The target is a sensory rhodopsin transducer from Bacillota: MQETTYSRWLISDMYYPSESIEGPIKSHEAICVLNTNDQDAGLTITLYFEDREPMQLAPQRCPARRNVHIRMDEARTADGSGVPMDTPYAAVVESTQPVAVQYSRADARQRALGIMTTIAQPMG

The starting design is an 80-residue minibinder: GRRRRIERRLRRSLRERFLAVAEQAPNPQAREIARAYARNTGAIYAHLFAGPADPDELSDYMRETLFPRLVDEFVRVFGQ

Co-folded model of the target and the binder:
Amino acid sequence: MQETTYSRWLISDMYYPSESIEGPIKSHEAICVLNTNDQDAGLTITLYFEDREPMQLAPQRCPARRNVHIRMDEARTADGSGVPMDTPYAAVVESTQPVAVQYSRADARQRALGIMTTIAQPMG
Amino acid sequence: GRRRRIERRLRRSLRERFLAVAEQAPNPQAREIARAYARNTGAIYAHLFAGPADPDELSDYMRETLFPRLVDEFVRVFGQ
Repeated sequence: MQETTYSRWLISDMYYPSESIEGPIKSHEAICVLNTNDQDAGLTITLYFEDREPMQLAPQRCPARRNVHIRMDEARTADGSGVPMDTPYAAVVESTQPVAVQYSRADARQRALGIMTTIAQPMG
Repeated sequence: GRRRRIERRLRRSLRERFLAVAEQAPNPQAREIARAYARNTGAIYAHLFAGPADPDELSDYMRETLFPRLVDEFVRVFGQ
């Protein structure tokens, strides 16, 4: 029986639009991490682009027995740079504990429903 | 109001789906994760409920497309 716990995850096809229709909700994405362990999970998140060098976010954490939402519109590198808008990218999430990773996207550029969520791709 | 009732019913539906997954889980880790998802449905999808979409249209999409797909993906990743 194959192991079902993973500490490294891929999310392909991410995109943070700069535009939102007028209203209370803006376009955004989140990396959602669920930690069922009794130890805190340290998270290293690296973003990969088509045409520039990878960007590593400032260290993230998911406390023991908790989940966190890491909003890409709020995420920053250690030196304060934000995730580029209107730019396709992918993310690799590495964790010091086995975690579950989910990606959610709300696209508010149109009135039509632009909502997606998926389980990330496990890498090991 | 009506939006809150729709959202409450959707959260209950998703919770029931993940509890069913946990009951049929092939191993203890998959069962634990599925139970954790069932307990945390609101945290997982809270931003989706607050969007500008029509509540009825959102409810139909989530029930008919999103939830079944998410459960299938969960089982593919964790239910081996």

The site lies largely on target strands, including Trp9, His28, Leu34, Ala100 to Gln102 and Ile115 to Ile119, with loops around them. Nothing here is measured: the structures are computed, and every binding outcome is inferred from them.

Each candidate mutates the binder and is compared with the reference, the best design so far. The first reference is the starting design, which has no reliable pose and thus no contacts to assign.

## Candidate 1

E73I replaces an acidic residue in helix 3 with a branched hydrophobic one. Does it make a worse binder than the reference?

Prediction: Yes, it binds worse. The pose remains uncertain, so contacts offer no explanation.

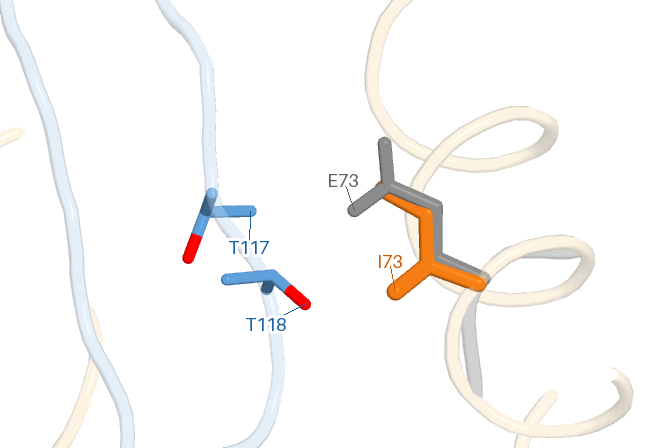
E73I near target Thr117 and Thr118, with the old binder overlaid on the new pose; close-ups show old side chains gray, new ones orange and target residues blue. Throughout, dashed lines are the polar contacts of just the one model drawn; the discussion ignores those that don't recur across predictions.

## Candidate 2

A36I and L48F enlarge two side chains in helix 2, while F78L removes a ring from helix 3. What affinity change should we expect?

Prediction: A decrease. No convincing pose emerges, and the three effects cannot be separated.

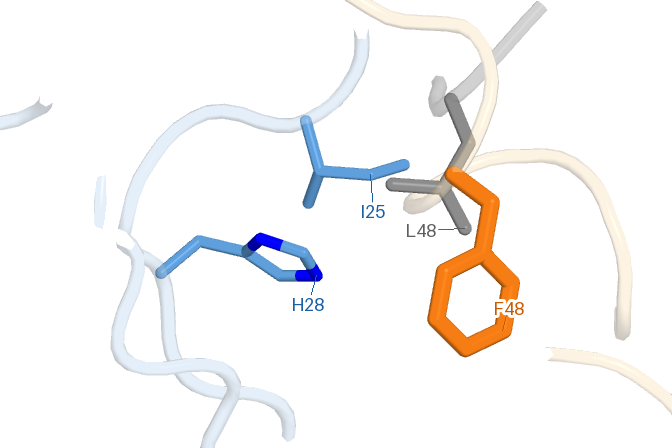
L48F near target Ile25 and His28, with the old binder overlaid on the new pose.

## Candidate 3

N27L makes a loop residue hydrophobic, and L58W and V77Y add aromatics to helix 3. Is binding worse or better?

Prediction: Worse. The added hydrophobic bulk leaves the binder's placement unresolved.

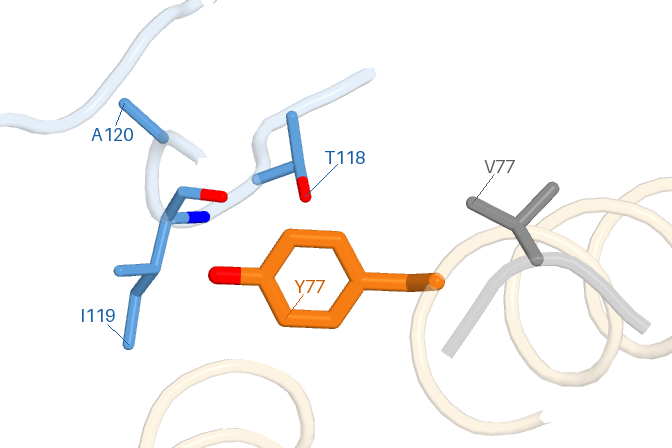
V77Y near target Thr118, Ile119 and Ala120, with the old binder overlaid on the new pose.

## Candidate 4

P26L changes a loop, A50L helix 2 and L70Y helix 3. Could you say whether the binder now attaches better?

Prediction: No, it attaches less well. Again there is no dependable interface to interpret.

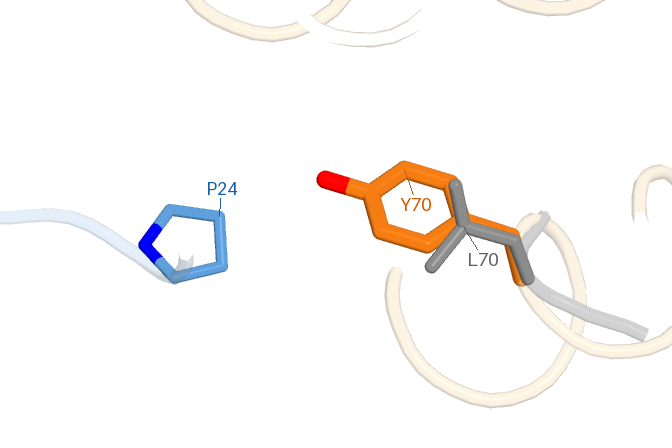
L70Y near target Pro24, with the old binder overlaid on the new pose.

## Candidate 5

E73S trades the helix 3 glutamate for a small polar residue. Is this a worse binder than the reference?

Prediction: No, it binds better, and a credible pose appears. Ser73 hydrogen-bonds to target Thr118 and the backbone of Ile119, nestling against both. A short hydroxyl side chain probably fits close to this strand, where glutamate is too long and isoleucine cannot hydrogen-bond. The E73S design becomes the reference.

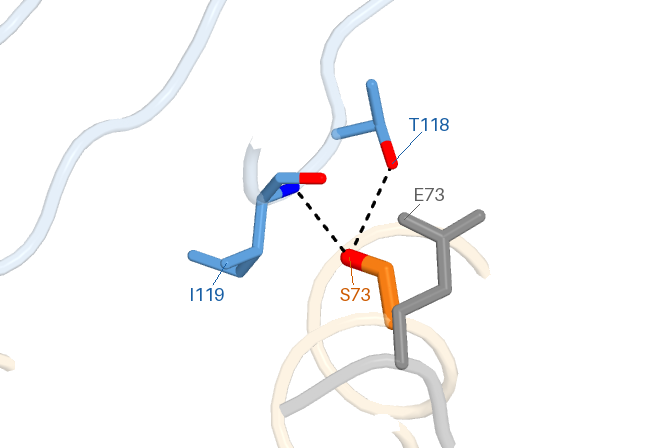
E73S beside target Thr118 and Ile119.

## Candidate 6

L48F, alone this time, changes a helix 2 leucine that rests on target Ile115. What is the expected change in affinity?

Prediction: A decrease. The pose becomes unreliable, perhaps because the rigid ring fits less well than leucine.

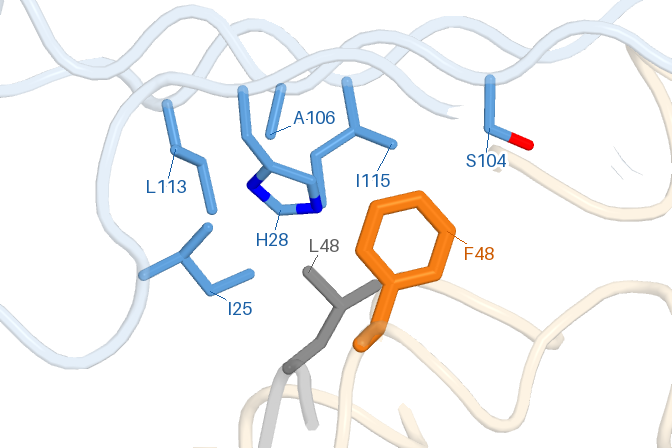
L48F among target Ile25, His28, Leu113 and Ile115.

## Candidate 7

Q29N and A36S alter helix 2, where Gln29 touches target Thr5 and Ala36 grazes Leu34 and Thr36. F78H alters a ring lying against target Tyr6, Trp9 and Ala100. Is binding worse or better?

Prediction: Much worse, with no trustworthy pose. Polar histidine may suit that aromatic patch poorly, but any of the three could contribute.

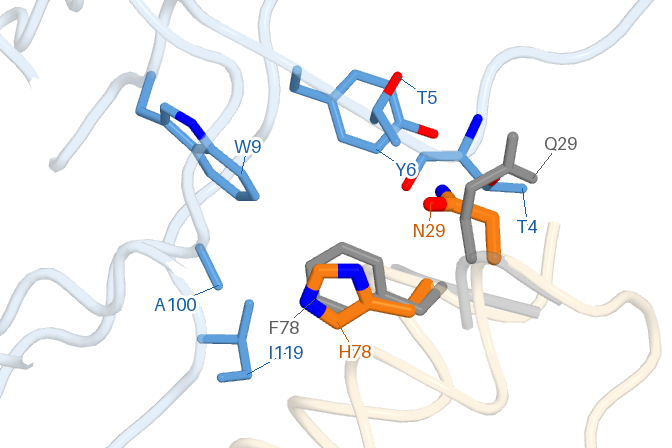
F78H and Q29N overlaid on the earlier pose, near target Thr5, Tyr6, Trp9 and Ala100.

## Candidate 8

Y37H changes a helix 2 ring contacting target Leu34, Ala100 and Ile119. In helix 3, Y61F changes a tyrosine that touches target Ile115 and hydrogen-bonds to its backbone, and R69Y replaces an arginine skimming Ile115 and Thr117. Does the binder attach better?

Prediction: No, far less well, and its placement is uncertain. Losing the Tyr61 hydroxyl or the packing of Tyr37 could matter, though neither is tested alone.

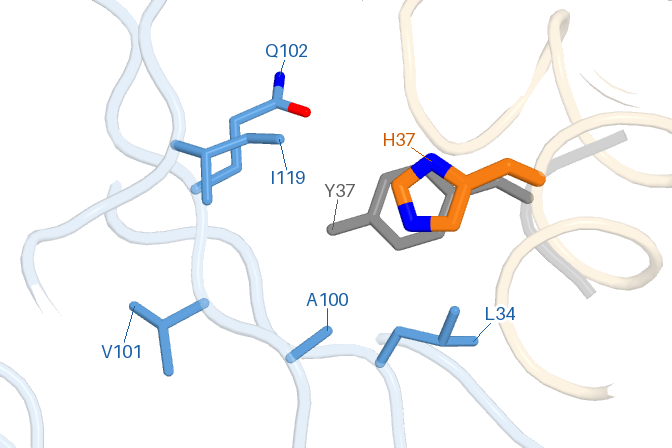
Y37H near target Leu34, Ala100, Gln102 and Ile119.

## Candidate 9

S73L replaces the serine that hydrogen-bonds to target Thr118 and Ile119. Is the result a worse binder?

Prediction: Yes, far worse, without a settled pose. Like isoleucine, leucine adds bulk and lacks a hydroxyl, which supports the idea that this position needs something small and polar.

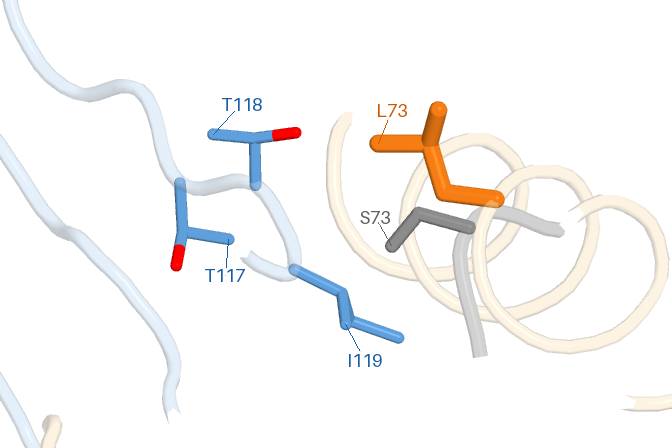
S73L beside target Thr117, Thr118 and Ile119.

## Candidate 10

L70H changes a helix 3 leucine packed against target Gln102, Thr117, Thr118 and Ile119. How should affinity change?

Prediction: A large decrease. No clear binding mode survives. Leucine probably fills a sheltered spot that a flat, polar imidazole suits badly.

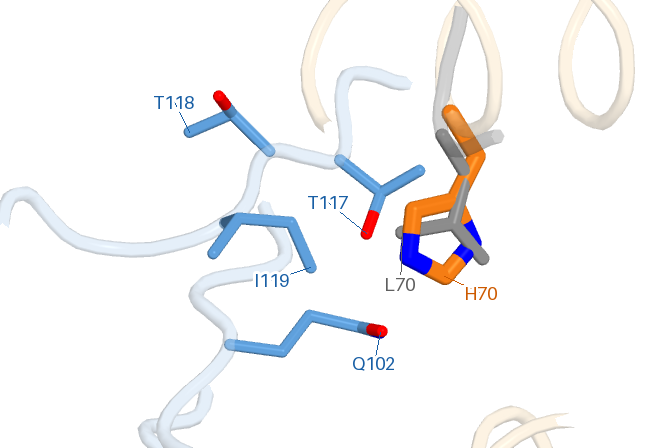
L70H among target Gln102, Thr117, Thr118 and Ile119.

## Candidate 11

F74D puts an acid in helix 3, where phenylalanine leans on target Ile119. Is binding worse or better?

Prediction: Much worse, and the pose is no longer dependable. Aspartate likely gives up hydrophobic packing while placing a charge beside a nonpolar side chain.

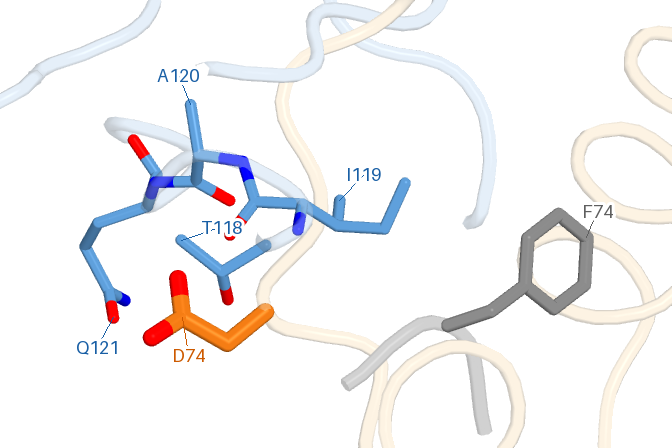
F74D overlaid on the earlier pose, near target Thr118, Ile119 and Ala120.

## Candidate 12

A50D puts an acid in helix 2, at an alanine with no consistent target contact. Would you say the binder attaches better?

Prediction: Yes, far better. Asp50 only brushes target Pro24 and Ile25. Elsewhere, binder Asn27 gains a hydrogen bond to the backbone of target Gln2, binder Pro28 meets target Met1, and binder Glu32 meets target Thr36, while binder Pro52 leaves target Pro24.

The aspartate's own contacts do not explain so large a gain; it may subtly change how the binder sits. A50D is carried into the new reference.

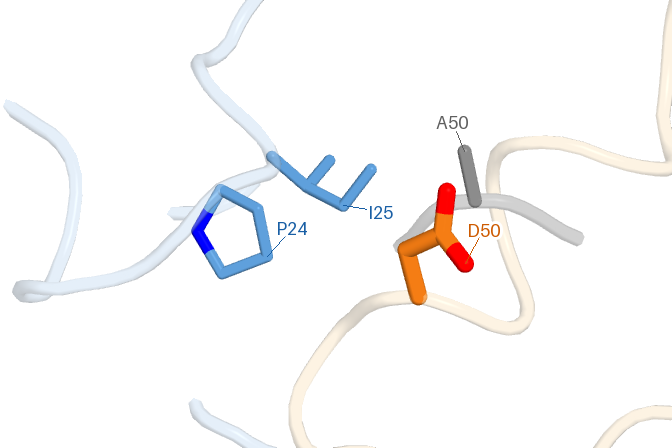
A50D near target Pro24 and Ile25.

## Candidate 13

T41Q changes a helix 2 residue without a lasting target contact. L66D replaces a helix 3 leucine lying on target Ile115, Met116 and Thr117. F78Y adds a hydroxyl to the ring against target Tyr6, Trp9 and Ala100. Is this a worse binder than the reference?

Prediction: No, it binds better. Gln41 lightly touches target Gln102. Asp66 stays against target Met116 and hydrogen-bonds to both the side chain and backbone of Thr117. Tyr78 keeps the ring's partners and adds target Thr4.

Binder Tyr45 now packs against target Thr117, and binder Tyr61 and Met62 against target Ile115, while the contacts with target Met1 and Gln2 disappear. Satisfying polar groups along the strand plausibly helps, but no mutation can be credited individually. All three enter the reference.

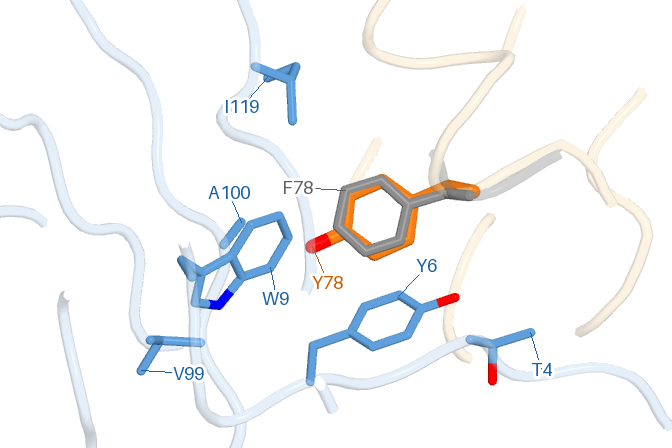
F78Y among target Thr4, Tyr6, Trp9 and Ala100.

## Candidate 14

M62W, L70Q and S73A all lie in helix 3. Met62 touches target Ile115, Leu70 covers target Gln102 and Thr117 to Ile119, and Ser73 hydrogen-bonds to target Thr118 and Ile119. What affinity change is expected?

Prediction: A large decrease, with no reliable pose. Making position 70 polar and removing the serine hydroxyl are both plausible causes, and the bulky tryptophan may add to them.

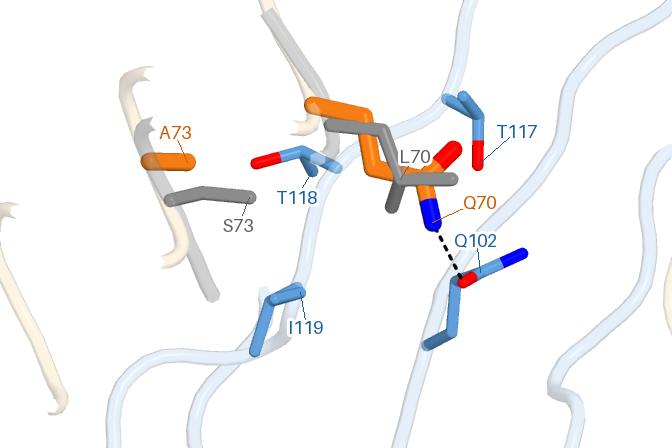
L70Q and S73A beside target Gln102, Thr117, Thr118 and Ile119.

## Candidate 15

E32S replaces a helix 2 glutamate that touches target Thr36 and forms a salt bridge with Arg65. L58M changes a helix 3 residue grazing target Ile115, and L70T shortens the leucine over target Gln102 and Thr117 to Ile119. Is binding worse or better?

Prediction: Much worse, and the placement is doubtful. Serine cannot make the salt bridge and threonine offers less hydrophobic surface, but their shares of the loss are unknown.

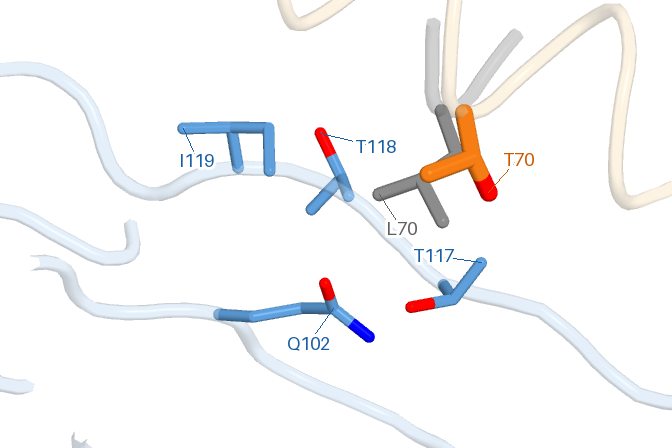
L70T beside target Gln102, Thr117, Thr118 and Ile119.

## Candidate 16

E32F replaces the partner of target Arg65, G51F a loop glycine just reaching target Pro24 and Ile25, and M62W the methionine on target Ile115. Does the binder attach better?

Prediction: No, far less well, and no firm pose remains. The charge pair is removed and three aromatics may crowd the interface, although no single cause is isolated.

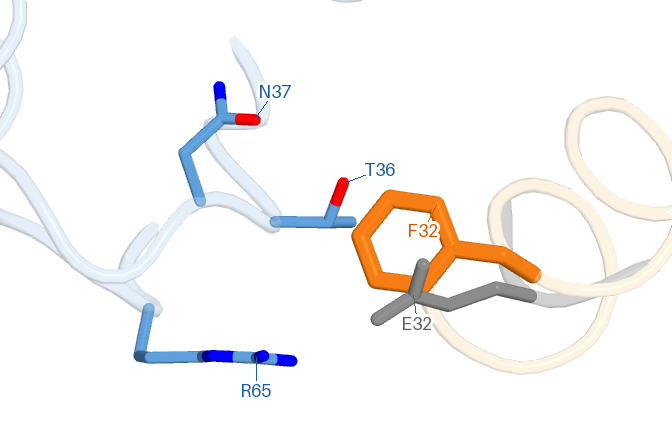
E32F overlaid on the earlier pose, near target Thr36, Asn37 and Arg65.

## Candidate 17

Q29N, now alone, shortens the glutamine resting on target Thr5. Does it make a worse binder?

Prediction: Yes, it binds worse. Asn29 hydrogen-bonds to the backbone of target Thr4 instead, and binder Asp66 gains packing against target Thr117. The longer glutamine's contact may be worth more: a new hydrogen bond need not be a net gain.

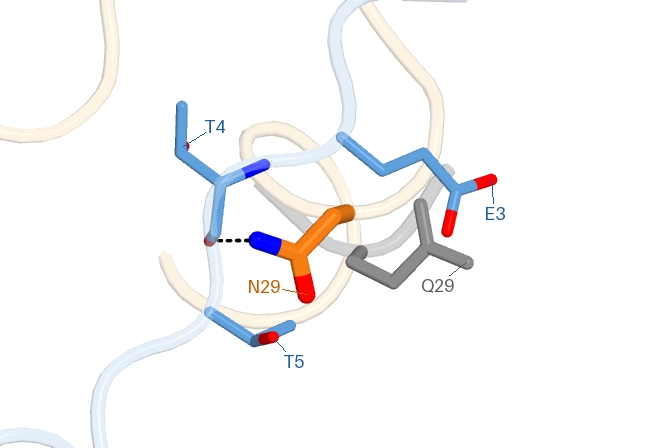
Q29N near target Glu3, Thr4 and Thr5.

## Candidate 18

I44R changes a helix 2 isoleucine packed against target His69. What should happen to affinity?

Prediction: A large decrease. The binder loses its defined pose, probably because long, charged arginine is hard to accommodate where a compact hydrophobic group fits.

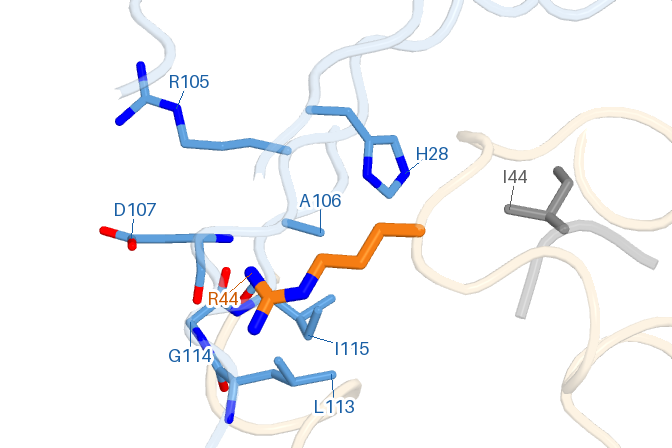
I44R overlaid on the earlier pose, near target His28, Ala106, Leu113 and Ile115.

## Candidate 19

L48F returns in the current reference, where Leu48 contacts target Leu113 and Ile115. Is binding worse or better?

Prediction: Much worse, although a pose persists. Phe48 keeps target Ile115 but exchanges Leu113 for Ala106, and binder Pro52 loses target Ile21 and Arg111. The larger ring may displace the neighbouring loop, consistent with the poor fit suspected in candidate 6.

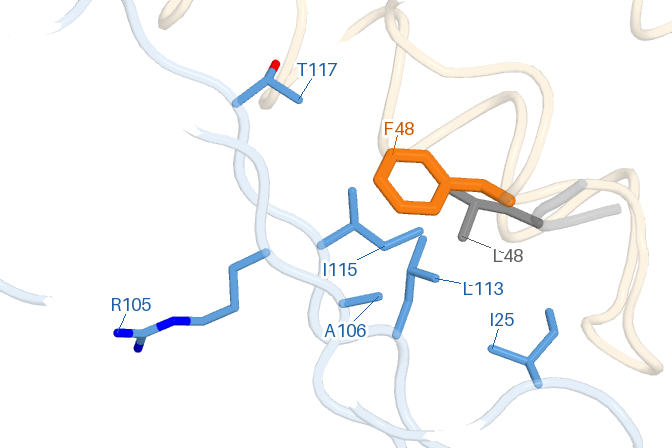
L48F among target Ile25, Ala106, Leu113 and Ile115.

## What the target wants

The best design is candidate 13, carrying T41Q, A50D, L66D, S73 from the E73S mutation, and F78Y. It has a confidently modelled interface and is predicted to bind far better than the start.

Its sequence is: GRRRRIERRLRRSLRERFLAVAEQAPNPQAREIARAYARNQGAIYAHLFDGPADPDELSDYMRETDFPRLVDSFVRVYGQ

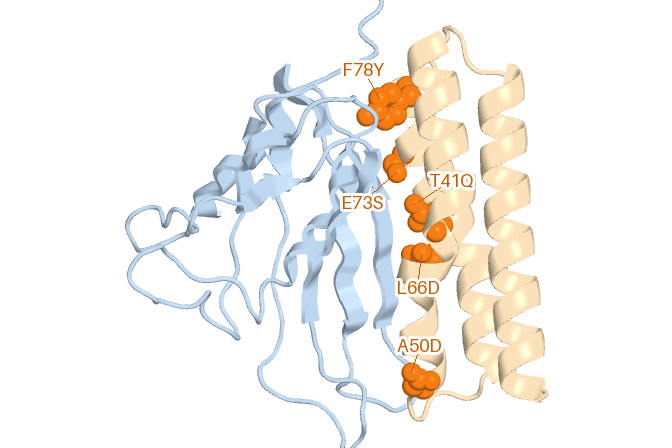
The final complex, with the target pale blue, the binder pale orange and side chains that differ from the start as orange spheres.

The predictions favor a binder whose helix 3 follows the target strand from Ile115 to Ile119, mixing hydrogen bonds with hydrophobic packing. Single mutations support a small hydroxyl side chain at binder position 73, leucine at 70 and a hydrophobic ring at 74. Binder Tyr61, Asp66 and Arg69 add hydrogen bonds to that strand's backbone, while binder Val77 and Tyr78 cover target Tyr6 and Trp9, though none of these five is tested alone.

In helix 2, the predictions favor aliphatic residues at 44 and 48, glutamine over asparagine at 29, and aspartate at 50, whose benefit remains unexplained. Binder Tyr37, Tyr45 and His47 hydrogen-bond to target Gln102, Thr117 and His28, respectively, and binder Glu32 pairs with target Arg65; their individual worth is less certain.

The predictions argue against bulk at binder position 73, polar groups at 70, aspartate at 74, arginine at 44 and phenylalanine at 48.